# Nanobody mutations against an AsnC/Lrp ligand-binding domain

The nanobody covers a helix and a neighboring strand on the ligand-binding domain of an AsnC/Lrp transcription regulator from Alphaproteobacteria. All structures and binding effects reported here are computed, not measured.

Target: MTCLFVQIRCRPGTAYEVAAQIVMREIHSELYSTSGDFDLMMKLYVSNGEDIGMFINDNLLNIDGIERTYTIQTFKAF

Starting nanobody: EVQLVESGGGLVQPGGSLRLSCAASGVISDPILFGWFRQAPGKGREFVATHGLEDDGGRTNYADSVKGRFTISRDNAGNSVYLQMNSLRAEDTAVYYCLFLIEDSSGIGRIYAYWGQGTQVTVSS

Folding the sequences together gives this model.
Amino acid sequence: MTCLFVQIRCRPGTAYEVAAQIVMREIHSELYSTSGDFDLMMKLYVSNGEDIGMFINDNLLNIDGIERTYTIQTFKAF
Amino acid sequence: EVQLVESGGGLVQPGGSLRLSCAASGVISDPILFGWFRQAPGKGREFVATHGLEDDGGRTNYADSVKGRFTISRDNAGNSVYLQMNSLRAEDTAVYYCLFLIEDSSGIGRIYAYWGQGTQVTVSS
Repeated sequence: MTCLFVQIRCRPGTAYEVAAQIVMREIHSELYSTSGDFDLMMKLYVSNGEDIGMFINDNLLNIDGIERTYTIQTFKAF
Repeated sequence: EVQLVESGGGLVQPGGSLRLSCAASGVISDPILFGWFRQAPGKGREFVATHGLEDDGGRTNYADSVKGRFTISRDNAGNSVYLQMNSLRAEDTAVYYCLFLIEDSSGIGRIYAYWGQGTQVTVSS
């Protein structure tokens, strides 16, 4: 499994609806409300060898309210 | 310990109506959103309706497939959420789940979800 952190920017007023959509899809392990340029931070795990860009497009970018995402791939937990 | 219990499901003819209820068994602190979701046999879970808790009365949002037929609401105490379902169709047959989102503001702003166990709605002649 590969661990990803994904920052999510939402249209104004949509962050909680976006959060509900993420929760419904059960793709996250942790979800946070954040300040700054992004509204949500998501931690998730994907299978090794997964096309990460396609996974994000297929599972996140079709959620109404998401303006952009920024994905941080991890290599190892210590 | 908060538990969510849905009720109001059952068998109904096409064109009929049902009202689903979702009651919390405890105090829900810092709720940010209520919602209804459904899962038809052999399909993934589908968004139905959400009701936010913004200062200006909360924003409702509906799936296109239910707009004009379904209405999400809540009681004034905030412990119960309802889904009024009118003009029911066979395609509405599913297990319906309620959702409460909370934001734990005590340290880190983590978003948590409470799900109900589900209530079956069957639309059949």

Numbering runs sequentially along each chain, not by an antibody scheme. Each design mutates the working design, the best nanobody so far.

## I32V

Ile32 in the binder's CDR1 rests against target Tyr16. Versus the starting nanobody, I32V is predicted to bind better and becomes the working design. Valine keeps the contact, while binder Ile111 also reaches Tyr16 and Arg59 meets target Glu17. The shorter side chain may let its neighbors settle closer.

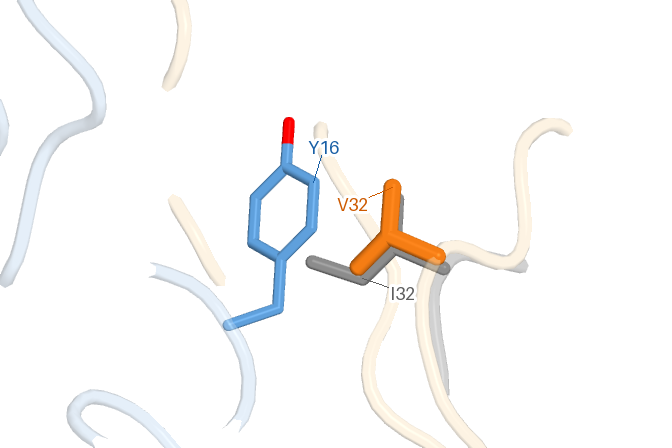
I32V beside target Tyr16, with the old side chain gray, the new one orange and target residues blue. Only one of the repeated predictions is pictured each time, with dashes for its possible hydrogen bonds; the text counts only contacts that most of the models share.

## L101V

CDR3 Leu101 lies on Ala19 and Ala20 of the target helix. L101V weakens predicted binding. Valine reaches only Ala20; binder Ile111 trades Tyr16 for Ala19, and Phe37 leaves Ala20. Valine is probably too short to cover these small residues.

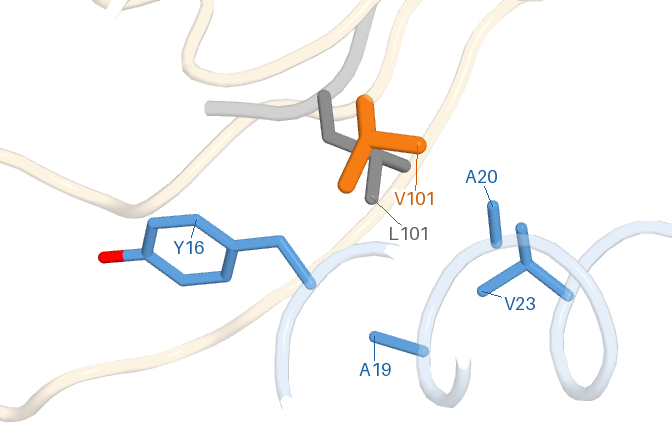
L101V with target Tyr16, Ala19, Ala20 and Val23.

## L33S+R59F

Binder Leu33 touches target Tyr16 and Glu17, while Arg59 forms a salt bridge with Glu17 and hydrogen-bonds to the Gly13 backbone. L33S+R59F destabilizes the modelled complex. Ser33 hydrogen-bonds to the Tyr16 backbone but leaves Glu17, and Phe59 contacts Thr14 and Glu17 without arginine's polar bonds. Lost charge pairing or reduced nonpolar cover could be responsible.

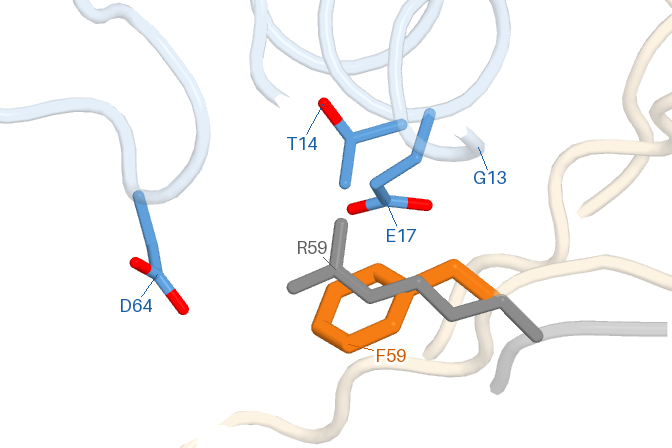
R59F near target Gly13, Thr14 and Glu17, with the old binder laid onto the new pose.

## E103F

CDR3 Glu103 hydrogen-bonds to target Tyr16 and contacts Tyr16 and Ser33. The predicted affinity with E103F trails that of the working design. Phenylalanine touches both residues but loses the hydrogen bond, and its rigid ring may fit poorly here.

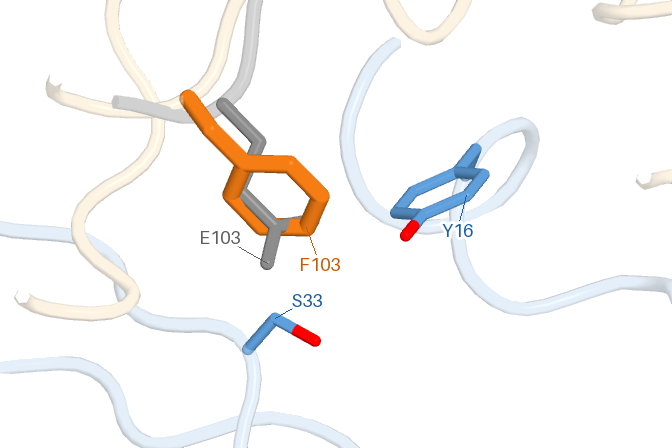
E103F with target Tyr16 and Ser33.

## L101F

Binder Leu101 covers target Ala19 and Ala20. By the model's reckoning, L101F is a weaker binder than the working design. The ring adds contact with Val23, but hydrogen bonds to target Gly13, Tyr16 and Ser33 disappear elsewhere. Its bulk probably displaces neighboring loops; with valine also unfavorable, leucine appears well sized.

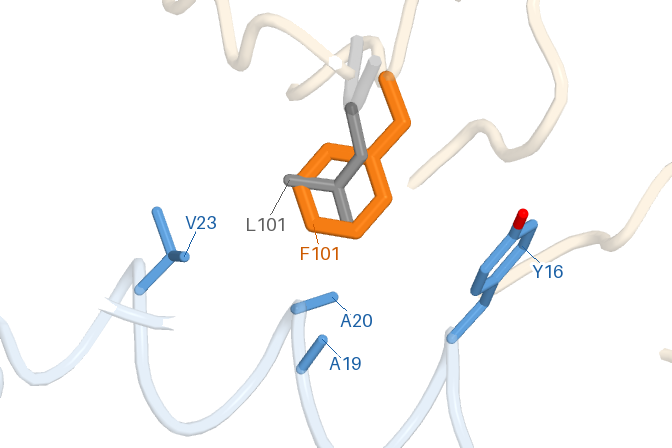
L101F with target Tyr16, Ala19, Ala20 and Val23.

## G52N

Gly52 in CDR2 has no lasting target contact. The modelled interface after G52N is plausibly more stable, and the mutation joins the working design. Asparagine lies against target Tyr16 and Glu17, hydrogen-bonding to Glu17 and the Gly13 backbone. Binder Leu33 gains contact with Ala20, and Glu54 with Tyr16. The amide likely fills a gap where polar partners are available.

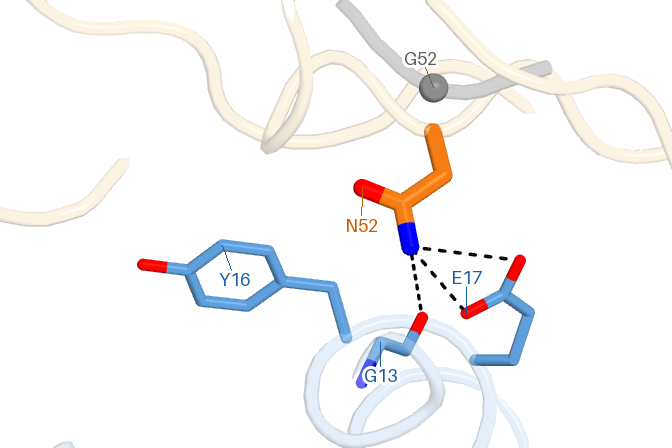
G52N with target Gly13, Tyr16 and Glu17.

## E54D+I111F

CDR2 Glu54 touches target Tyr16. CDR3 Ile111 contacts Tyr16, Leu31, Tyr32 and Ser33, and pairs its backbone with that of Leu31. Versus the working design, E54D+I111F is predicted to bind far worse. Asp54 loses Tyr16, while Phe111 keeps isoleucine's contacts and adds Ala19 and Leu40; binder Arg110 leaves Glu30. Crowding between helix and strand is one possible cause, but neither mutation is tested alone.

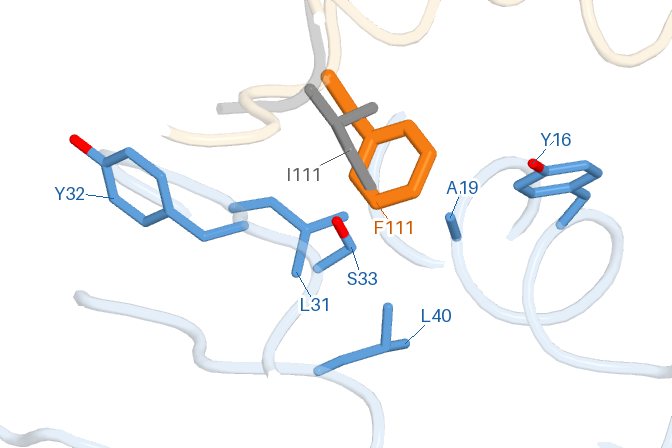
I111F with target Tyr16, Ala19, Leu31, Tyr32, Ser33 and Leu40.

## E54A+E103L

Binder Glu54 leans on target Tyr16, and Glu103 hydrogen-bonds to it. E54A+E103L strengthens predicted binding, and both mutations enter the working design. Ala54 retains Tyr16, Leu103 only grazes Tyr16 and Ser33, and binder Asn52 loses its hydrogen bond to Glu17. Removing negative charge near an aromatic ring and an acidic residue may help, though the individual contributions are unresolved. The hydrogen bond from position 103 appears dispensable.

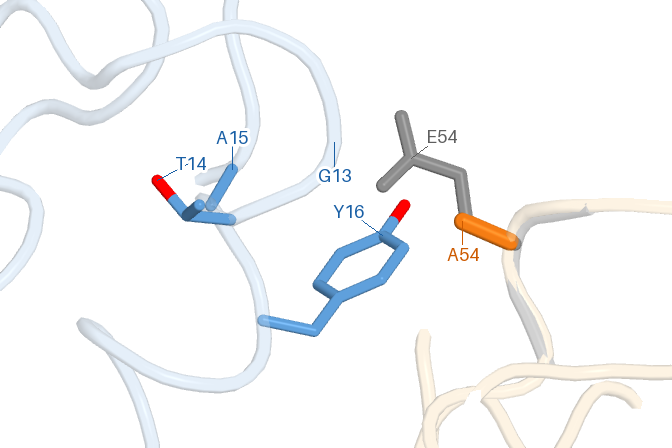
E54A with target Gly13, Thr14, Ala15 and Tyr16.

## R110L

CDR3 Arg110 lies along Glu30 and Tyr32 of the target strand. R110L is predicted to destabilize the complex. Leucine keeps Tyr32 but misses Glu30, suggesting that arginine's reach or positive charge suits this acidic spot.

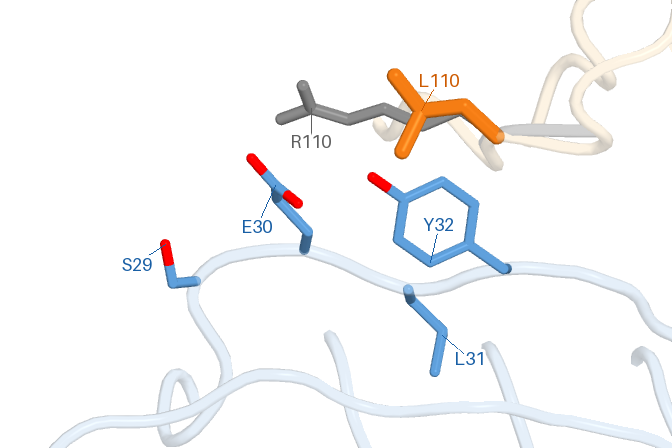
R110L with target Ser29, Glu30, Leu31 and Tyr32.

## S106D

Ser106 in CDR3 makes no steady target contact. The computed affinity with S106D roughly equals that of the working design, so serine stays. Aspartate also remains clear of the target, probably leaving its charge in solvent.

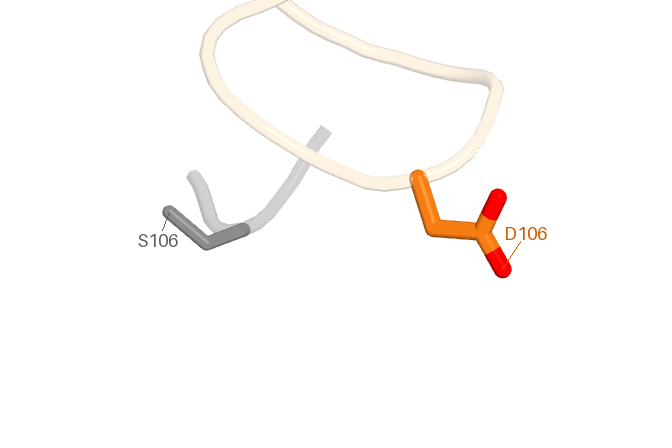
S106D, with the old binder laid onto the new pose and no target residue close enough to draw.

## P31I+G107I

Neither Pro31 in CDR1 nor Gly107 in CDR3 engages the target. By the model's reckoning, P31I+G107I is a weaker binder than the working design. Neither isoleucine gains a contact, so contacts do not explain the loss; altered loop shape might.

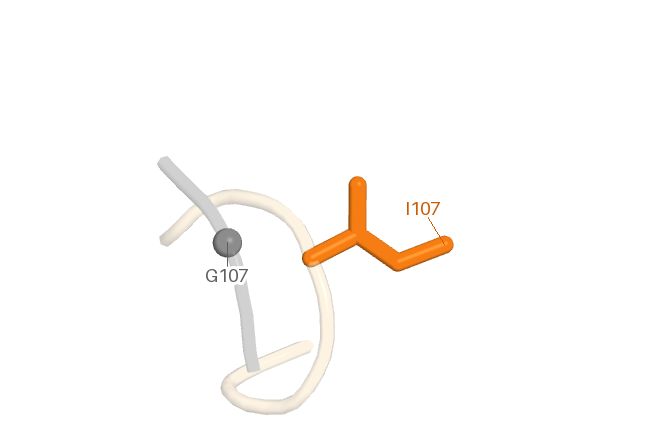
G107I, with no target residue close enough to draw.

## P31I

Here only the noncontacting binder Pro31 changes. The modelled interface after P31I is plausibly as stable as before, and proline stays. Isoleucine remains off the target, while binder Asn52 exchanges its Tyr16 contact for a hydrogen bond to Glu17. This implicates G107I in the preceding loss, perhaps because CDR3 needs glycine's flexibility.

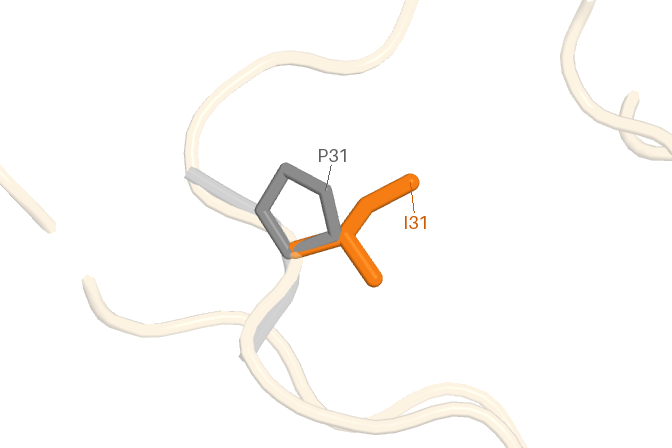
P31I, with no target residue near enough to show.

## D30N

CDR1 Asp30 sits away from the target. Versus the working design, D30N is predicted to bind about equally well and is not retained. Asparagine makes no contact either, so this charge seems unimportant. Binder Asn52 slips off target Tyr16 at no apparent cost.

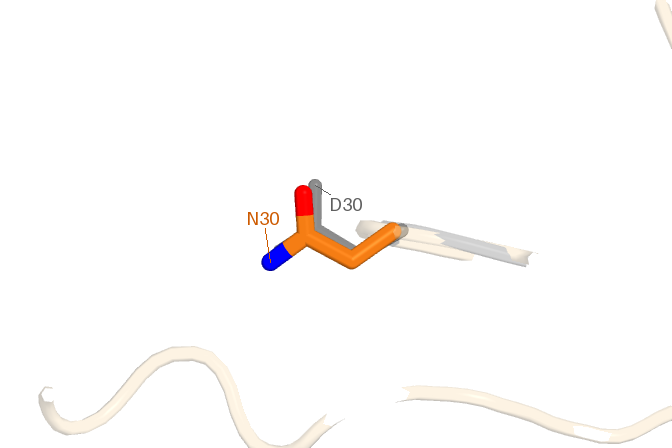
D30N, with no target residue within drawing range.

## R110G

Binder Arg110 spans target Glu30 and Tyr32. R110G weakens predicted binding. Glycine merely brushes Leu31 and Tyr32. As with leucine, the Glu30 contact disappears, supporting a role for arginine's long, charged side chain.

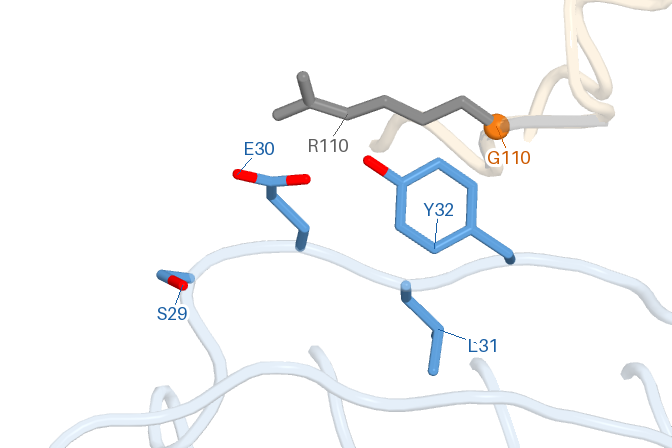
R110G with target Ser29, Glu30, Leu31 and Tyr32.

## D56P

CDR2 Asp56 has no steady partner on the target. D56P leaves the modelled complex essentially unchanged in stability and is set aside. Proline adds no contact, and the loop appears to tolerate its rigidity.

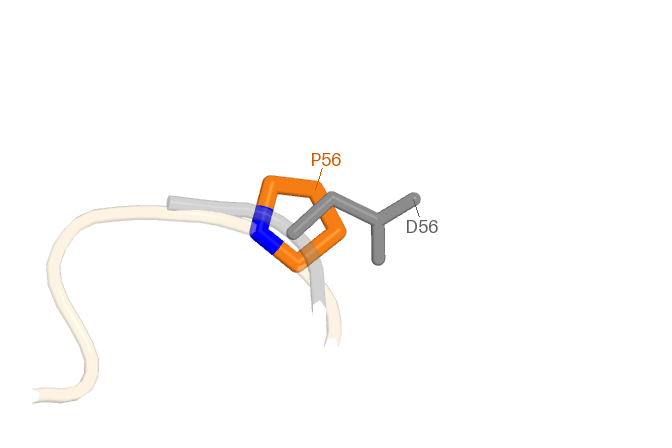
D56P, with no target residue close enough to draw.

## D55V

CDR2 Asp55 also lacks a lasting target contact. The predicted affinity with D55V about matches that of the working design, which keeps aspartate. Valine touches target Gly13, while binder Asn52 leaves Tyr16. The new contact is probably too peripheral to matter.

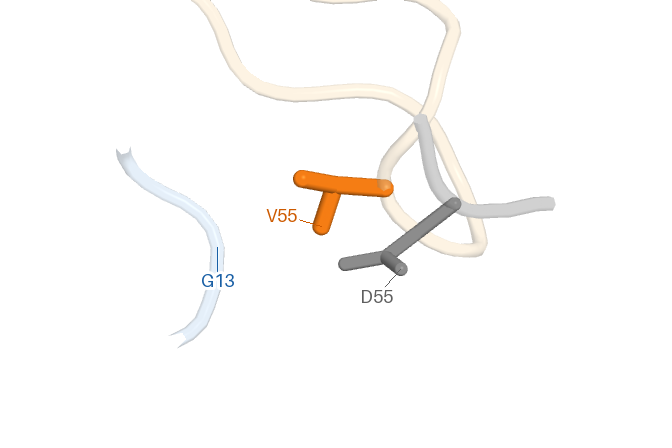
D55V beside target Gly13.

## D55V+S106D

Binder Asp55 and Ser106, both free of steady target contacts, change together. By the model's reckoning, D55V+S106D is about as good a binder as the working design, and neither mutation is kept. Val55 again meets target Gly13 and Asp106 touches nothing, consistent with their separate results.

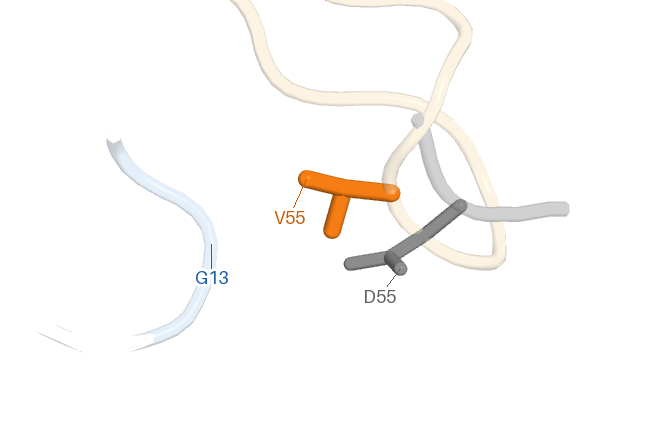
D55V in the double mutant, beside target Gly13.

## I108V

CDR3 Ile108 only skims target Ser33. The modelled interface after I108V is plausibly as stable as before, and isoleucine stays. Valine settles against Ser33 and Thr34, but nonpolar contact with these small polar residues probably offers little.

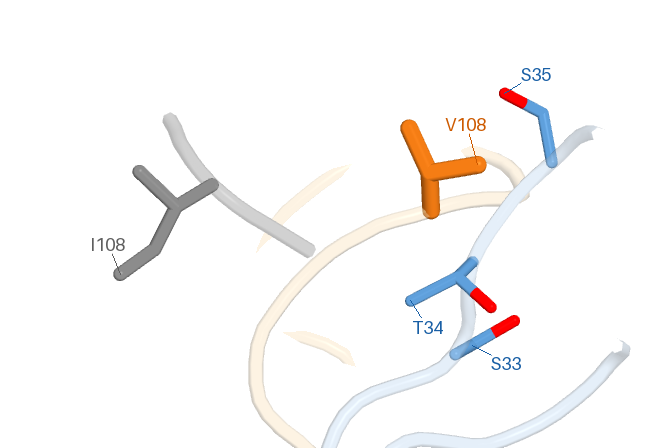
I108V near target Ser33, Thr34 and Ser35, with the old binder laid onto the new pose.

## What the predictions favor

The best design carries I32V+G52N+E54A+E103L. It is predicted to bind far better than the starting nanobody, with a confidently modelled interface.

Final nanobody: EVQLVESGGGLVQPGGSLRLSCAASGVISDPVLFGWFRQAPGKGREFVATHNLADDGGRTNYADSVKGRFTISRDNAGNSVYLQMNSLRAEDTAVYYCLFLILDSSGIGRIYAYWGQGTQVTVSS

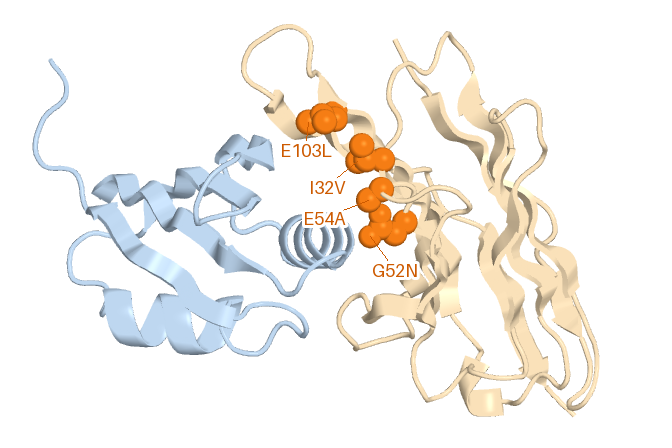
The final complex, with the target pale blue, the binder pale orange and side chains that differ from the start as orange spheres.

On the target helix, the predictions favor compact nonpolar side chains around Tyr16: binder Val32, Leu33, Ile111 and Ala54, the last introduced together with Leu103. Target Ala19 and Ala20 suit leucine at binder position 101. Binder Phe37, Leu99, Ala113 and Trp115, none of them varied, extend the nonpolar cover across Ala20, Val23 and Met24.

Polar groups are favored where they have partners, with binder Asn52 bonding to the target's Gly13 backbone and Arg59 pairing with Glu17. Along the target strand, binder Gly109 and Ile111 form backbone hydrogen bonds with Ser33 and Leu31, while arginine at 110 reaches both Glu30 and Tyr32.

The predictions argue against phenylalanine at binder positions 101 and 103, valine at 101, leucine or glycine at 110, the pairs L33S+R59F and E54D+I111F, and probably isoleucine at 107. The mutations tried at 30, 31, 55, 56, 106 and 108 offer no gain. Overall, this surface appears to reward side chains of the right size more than additional contacts.